Researcher: The target is ribosome-binding factor A from Gammaproteobacteria: MNKIEDLLHKEIANIFVTRIDNQDIKNNVTITDIKVSKDIRSAIVYFTTLQNNYKKIELSINALKSTIKFYLSKNVHLKRIPDLKFIHDDTVLKGQRINKLLDSLK

The starting nanobody, numbered sequentially, is: QVQLVESGGGLVRPGGSLRLSCAASGSISSMILVGWYRQAPGKQRELVARIGRYGNTDYADSVKGRFTISRDNAKNAVYLQMNSLKPEDTAVYYCNARPRRYGGEEYWGQGTQVTVSS

Predicted complex (target, then binder):
């Protein structure tokens, strides 16, 4: 499972650099993690951005998920290419800030 | 456990350049995200630049076009080339590495001082 996740991470990052024409996405998005289901039917792709409008960026990336899956199928030789869902990765940074604030109020 | 050591900081006049280096005691190639943060006196630590395992880069708007991050996995190092330095770039610069996204420990360096003043 980790080998498939590493492969998909590498190839999706490459697709963002080589195939995505939208400069706001291409130059402002970093893929941080990929979680693939046990049956390899679905994958959650976590990304981060410095842009304040991360919800708009998330929507834009997910509108491209079928295009990204197509290029992925051309670049990798897996039995199955999972369906992709892109989710903004704010859990570590936001969670750390929020947890620190909550701890200080206790 | 990975230790990070920054170097290359110093005093430079406005418009000058500095190259920061971050040497890691362990393998940096497995790090998902490595980057540079900075903290000016009385301010919160802020992200300056970061680079993913496979080369994607992000920059704070205030440094775009002036700063360049790179990583050299063979040398176990991360670099920040800082050009066209301004007084507002004055801060302690910290190297950061993240080996896992949701369960792993972040590693921080001790920091290197960058001062931009005439």
């Amino acid at each position: 499972m980790n080998k498939i996740e590493d492969l998909l991470h590498k190839e999706i990052a490459n697709i963002f650099v080589t195939r995505i024409d939208n400069q706001d996405i291409k130059n402002n998005v970093t893929i941080t993690d990929i979680k693939v289901s046990k049956d390899i039917r679905s994958a959650i792709v976590y990304f981060t951005t410095l842009q304040n409008n991360y919800k708009k960026i998330e929507l834009s990336i997910n509108a491209l998920k079928s295009t990204i899956k197509f290029y992925l199928s051309k670049n990798v030789h897996l039995k199955r290419i999972p369906d992709l869902k892109f989710i903004h990765d704010d859990t570590v940074l936001k969670g750390q800030r929020i947890n620190k604030l909550l701890d200080s109020l206790k | 456990q990975v230790q990070l050591v920054e170097s290359g900081g110093g005093l430079v006049r406005p418009g000058g350049s500095l190259r920061l280096s971050c040497a890691a005691s362990g393998s940096i190639s497995s790090m998902i995200l490595v980057g540079w943060y900075r903290q000016a006196p009385g301010k919160q630590r802020e992200l300056v630049a970061r680079i993913g395992r496979y080369g994607n880069t992000d920059y704070a708007d205030s440094v775009k076009g002036r700063f360049t991050i790179s990583r050299d996995n063979a040398k176990n190092a991360v670099y920040l080339q800082m050009n066209s330095l301004k007084p507002e770039d004055t801060a302690v610069y910290y190297c950061n590495a993240r080996p896992r996204r949701y369960g792993g420990e972040e590693y921080w360096g001790q920091g290197t001082q960058v001062t931009v003043s005439s």

Modeller: All structures and outcomes here are computed predictions, with no experimental confirmation.

Researcher: What does D58S/Y102G do, in the nanobody's CDR2 and CDR3?

Modeller: The starting design, our template, has no reliable pose, so neither original residue has known contacts. Predicted binding is essentially unchanged, and the mutant's placement is equally uncertain.

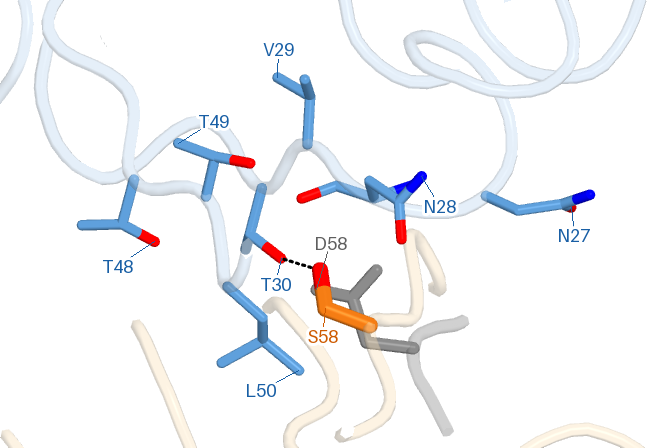
D58S near target N27–T30 and T48–L50, with the old side chain gray, the new orange and target residues blue. Only one of the repeated predictions is pictured each time, with dashes for its possible hydrogen bonds; the text goes by what most predictions agree on, which may be fewer bonds.

Researcher: And N56Q, at a CDR2 position with no established partners?

Modeller: It scores about level with the template, which stays. Q56 lies against target A13 and T30 and hydrogen-bonds to the V29 and I31 backbone, without evident benefit.

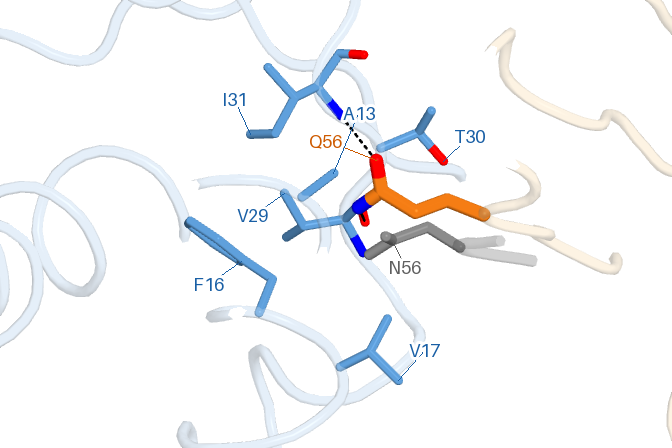
N56Q near target A13, F16, V17 and V29–I31.

Researcher: What about D58N/Y102R, which removes a negative charge and adds a positive one?

Modeller: Predicted binding hardly moves. There is still no dependable pose to interpret.

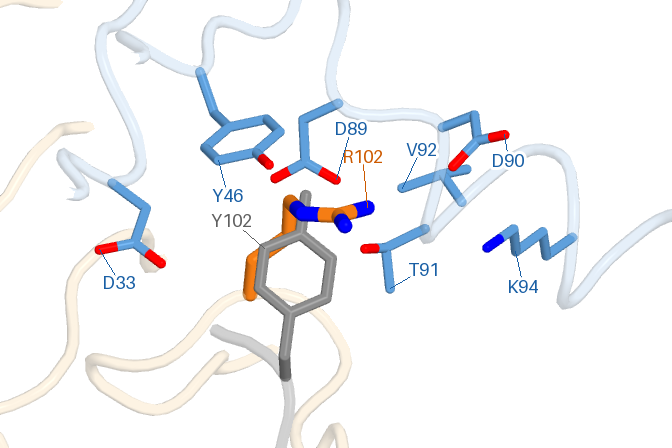
Y102R near target D33, Y46 and D89–V92.

Researcher: R98L/R101Y replaces two CDR3 arginines whose partners are unknown. How does it fare?

Modeller: It is inferior by the score. Losing positive charge may matter, but neither design docks reliably enough to say.

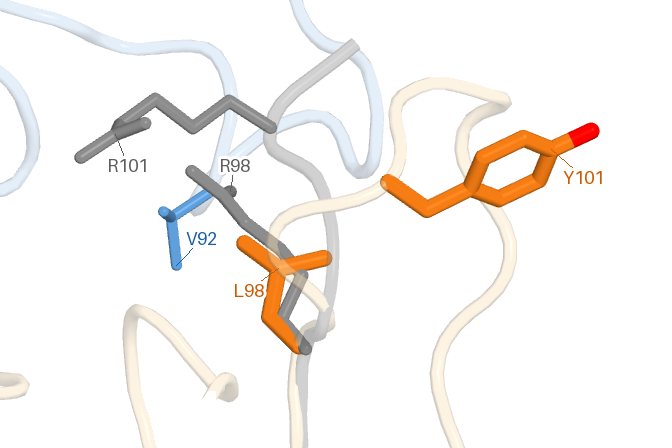
R98L/R101Y near target V92, with the old binder overlaid on the new pose.

Researcher: What about I32W in CDR1 with R50Q/Y59L in CDR2, again without established contacts?

Modeller: I32W/R50Q/Y59L is predicted to bind far better and becomes the template. A defined pose appears: W32 rests on target H9 and hydrogen-bonds to the T32 backbone, Q50 meets target L50, and L59 lies against target N27, pairing backbone to backbone. The large indole may anchor CDR1, though the three mutations share the credit.

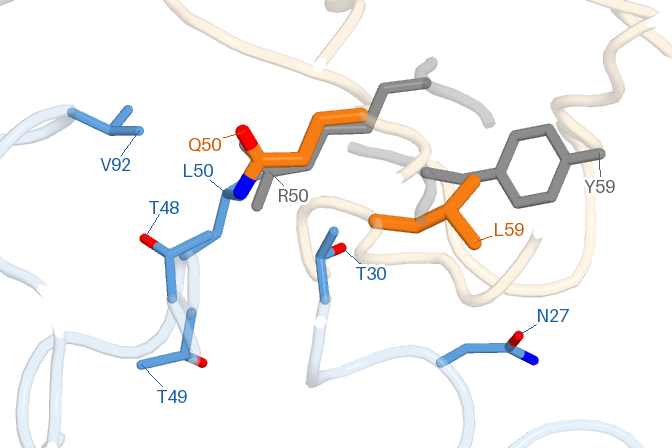
R50Q/Y59L near target N27, T30, T48–L50 and V92.

Researcher: And T57A/D58S in CDR2?

Modeller: T57 hydrogen-bonds to target N27 and the V29 backbone, while D58 contacts target N28, T49 and L50, bonding to the L50 backbone. The mutant scores above the template and replaces it. A57 only grazes the target, but S58 hydrogen-bonds to target T30 through both backbone and side chain. A small hydroxyl may suit this strand better than a carboxylate. D58S brought no gain alongside Y102G earlier, so context probably matters.

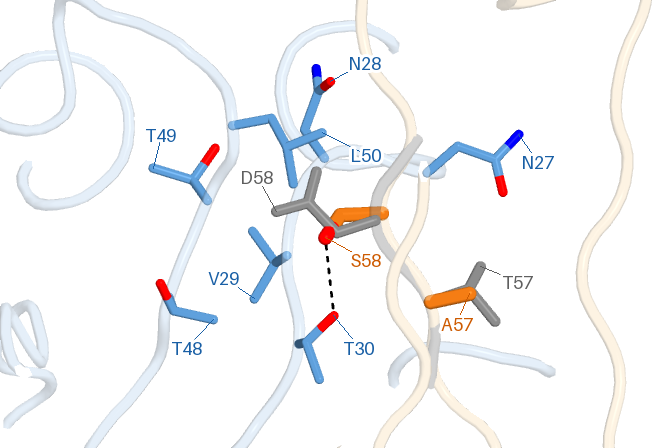
T57A/D58S near target N27–T30 and T48–L50.

Researcher: L59Y restores the original tyrosine where leucine contacts target N27. What happens?

Modeller: It is expected to enhance affinity, and is carried forward. Y59 keeps the packing and backbone bond with N27. Elsewhere, binder W32 leaves target H9 for T32, T91 and V92, while binder Y37 and Q44 lose contact with target Q96 and K100. The ring may subtly reseat the nanobody, since its own contacts don't explain the gain.

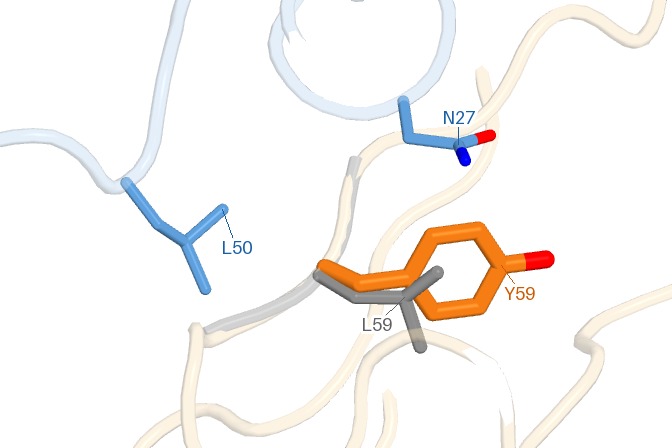
L59Y near target N27 and L50.

Researcher: How does I51A/A57M do in CDR2?

Modeller: I51 just brushes target T30, and A57 skims K26, N27, V29 and T30. Predicted binding is sharply reduced. Both replacements remain marginal contacts, so the interface offers little explanation. Alanine may weaken the nanobody's internal packing, or methionine may fit poorly.

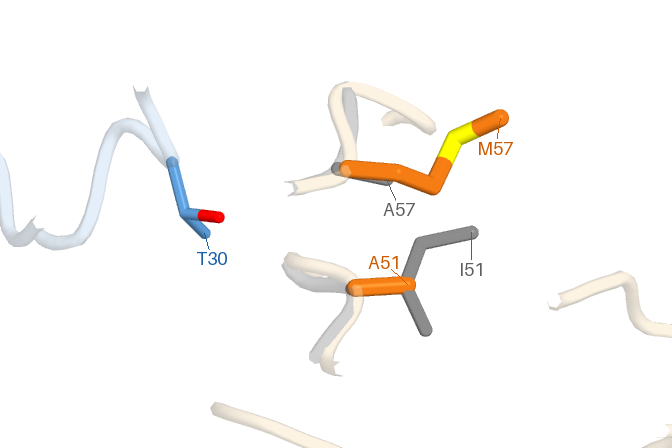
I51A/A57M near target T30.

Researcher: And L33N/G52T/S58G, spanning CDR1 and CDR2?

Modeller: L33 and G52 lie lightly against the target near T30, to which S58 hydrogen-bonds. The mutant scores far below the template, and no reliable pose remains. Losing the serine hydroxyl, crowding position 52 or making position 33 polar could each contribute.

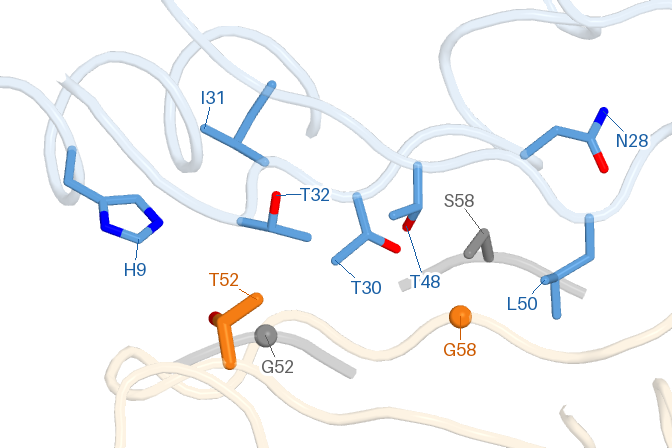
G52T/S58G near target H9, N28, T30–T32, T48 and L50.

Researcher: What does Y59Q do, given tyrosine's packing and backbone bond with target N27?

Modeller: It is expected to reduce affinity greatly. Q59 only grazes target N27, N28 and L50, and the backbone bond disappears. Binder W32 also loses its hydrogen bond and its hold on target T91 and V92. A flexible polar chain apparently cannot hold this segment in place.

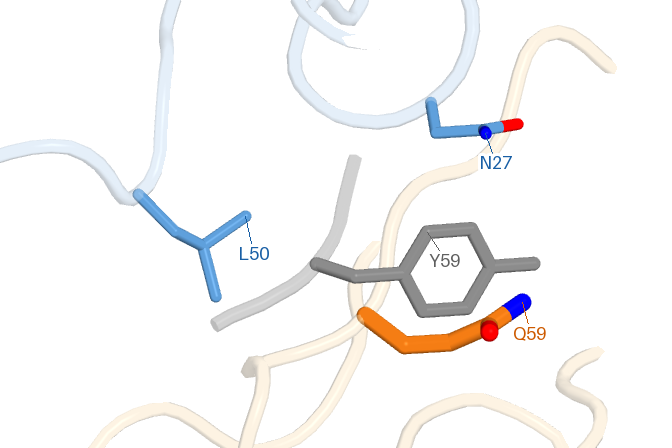
Y59Q near target N27 and L50.

Researcher: And Y59A, putting a methyl group at that same N27 contact?

Modeller: It is far inferior by the score. A59 loses target N27, and binder N56 and S58 lose hydrogen bonds involving target I31 and T30. Alanine could make the same backbone bond as tyrosine, so the side chain probably serves to position CDR2.

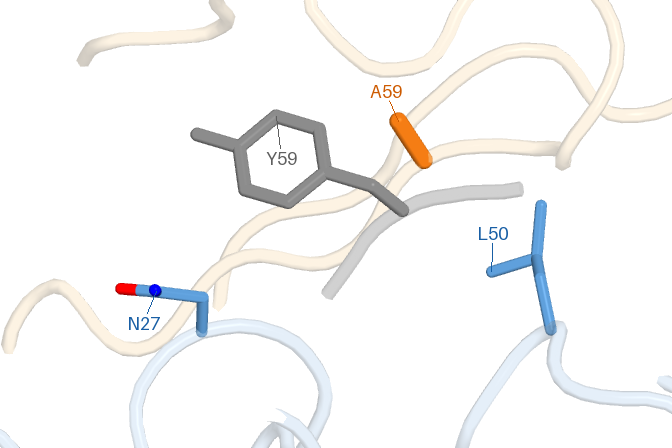
Y59A near target N27 and L50.

Researcher: What about A57P/R98G/R101Q?

Modeller: A57 and R98 make only glancing contacts. R101, in CDR3, forms salt bridges with target D33 and D89 and lies against Y46 and T91. The mutant is predicted to bind much worse. Neither G98 nor Q101 keeps a lasting contact, P57 stays peripheral, and binder W32 leaves target T91 and V92. The lost charge pairing is a likely cause, though proline and glycine could also disturb the loops.

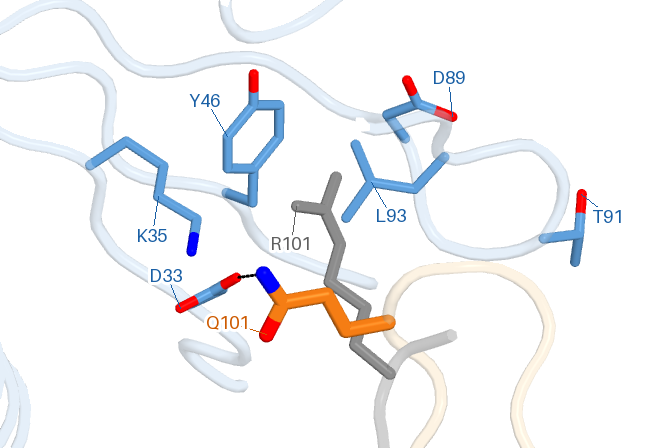
R101Q near target D33, K35, Y46, D89, T91 and L93.

Researcher: How does W32I/S58D fare, with two starting residues restored?

Modeller: W32 covers target T32, T91 and V92, and S58 bonds to target T30. The mutant scores well below the template. I32 scarcely reaches T32, while D58 turns back toward target T49 and L50, giving up the T30 bonds. Isoleucine lacks the indole's breadth and hydrogen-bond donor, but either reversal could be costly.

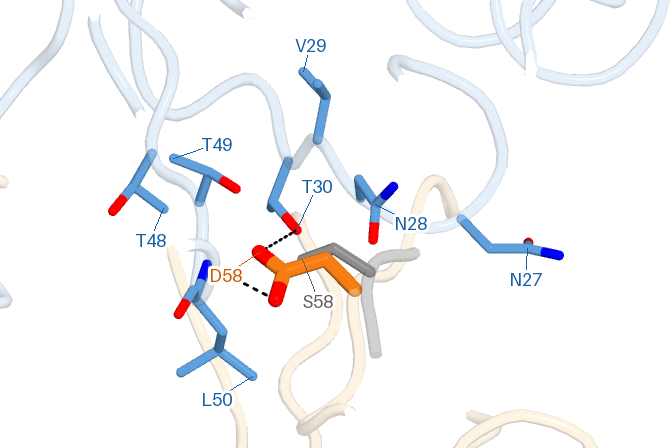
S58D near target N27–T30 and T48–L50.

Researcher: And R101I alone, at the arginine bridging target D33 and D89?

Modeller: Predicted binding is greatly reduced. I101 keeps only target T91, and binder W32 slips off T91 and V92. Binder R100 picks up a salt bridge to D33, evidently without compensating. This single mutation suggests that the acidic patch needs a long, positive side chain at 101.

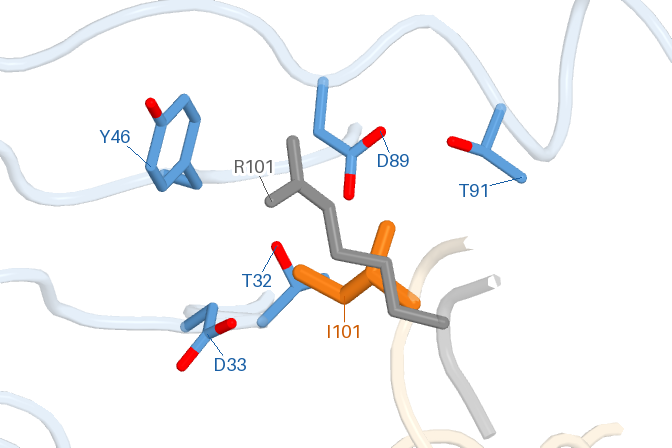
R101I near target T32, D33, Y46, D89 and T91.

Researcher: What does A57T/R100E do?

Modeller: A57 skims the target around N27, and R100 has no persistent partner. The pair is expected to reduce affinity substantially. T57 gains a hydrogen bond to target N27, but binder S58 loses its backbone bond to target T30. E100 makes no lasting contact, though its charge might be repelled by the nearby target aspartates.

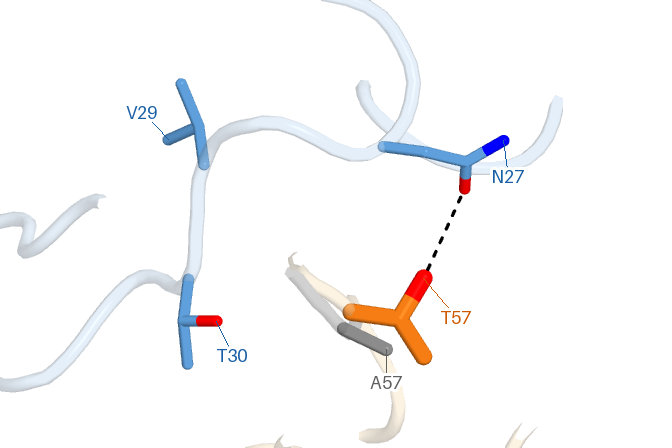
A57T near target N27, V29 and T30.

Researcher: And L33W/Y54F/Y59V?

Modeller: L33 brushes target T30 and V92, Y54 in CDR2 rests on target H9 and K10, and Y59 holds N27. The mutant is inferior by the score, and the pose shifts. W33 packs against target T30, T32 and V92, and F54 adds A13. However, V59 loses N27, and binder W32 leaves T91 and V92. Those losses may outweigh the added packing, consistent with the other small or polar replacements at 59.

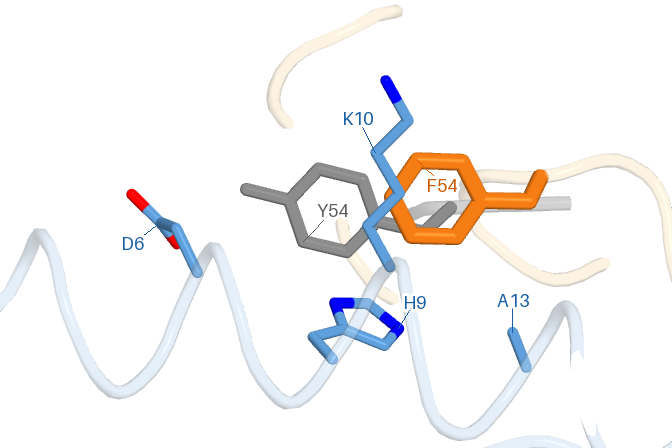
Y54F near target D6, H9, K10 and A13.

Researcher: What about A57T/S58N, where alanine grazes the target and serine bonds to its T30?

Modeller: It is predicted to bind worse. T57 hydrogen-bonds to target N27, N28 and V29, and N58 to T30, T48 and L50. Yet the pose shifts, and binder W32 loses its hydrogen bond and its contacts with target T91 and V92. Extra bonds in CDR2 may come at the expense of CDR1's fit.

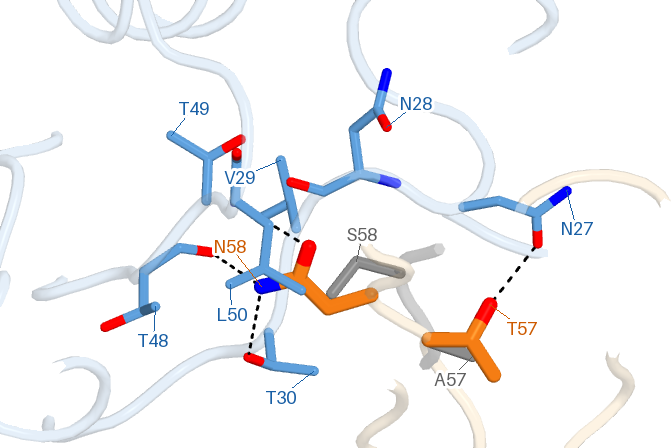
A57T/S58N near target N27–T30 and T48–L50.

Researcher: Which design is best overall?

Modeller: The template reached with L59Y, which carries I32W/R50Q/T57A/D58S relative to the start. It scores far above the starting nanobody and has a confidently predicted interface.

Its sequence is: QVQLVESGGGLVRPGGSLRLSCAASGSISSMWLVGWYRQAPGKQRELVAQIGRYGNASYADSVKGRFTISRDNAKNAVYLQMNSLKPEDTAVYYCNARPRRYGGEEYWGQGTQVTVSS

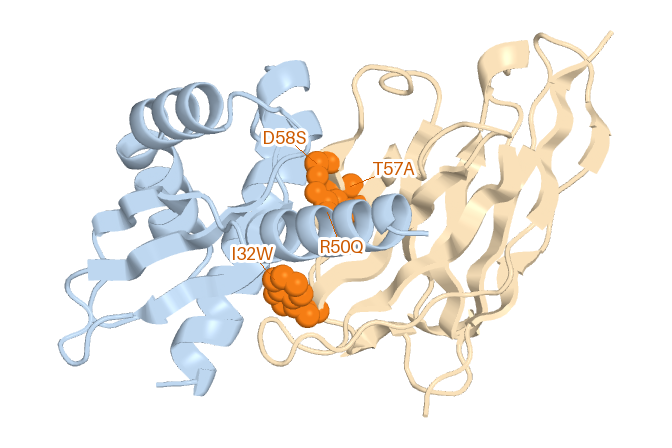
The final complex, with the target pale blue, the binder pale orange and side chains differing from the start as orange spheres.

Researcher: What does this target want from a binder?

Modeller: The predictions favor a CDR2 laid along target N27–I31. Binder N56 bonds to the target backbone, a small hydroxyl at 58 engages T30, and tyrosine at 59 supports backbone pairing with N27, with leucine second best. Alanine is favored at 57, although it was never tested alone.

They also favor a broad aromatic at 32, over target T32, T91 and V92, and arginine at 101, against target D33 and D89. Around these, binder Y54 rests on target H9 and K10, and binder L47 and Q50 on target L50. Binder D61, K64 and E106 add hydrogen bonds to target Q51, N28 and N99, respectively.

The predictions argue against small or flexible polar residues at 59, removing the charge at 101, and adding contacts that displace W32.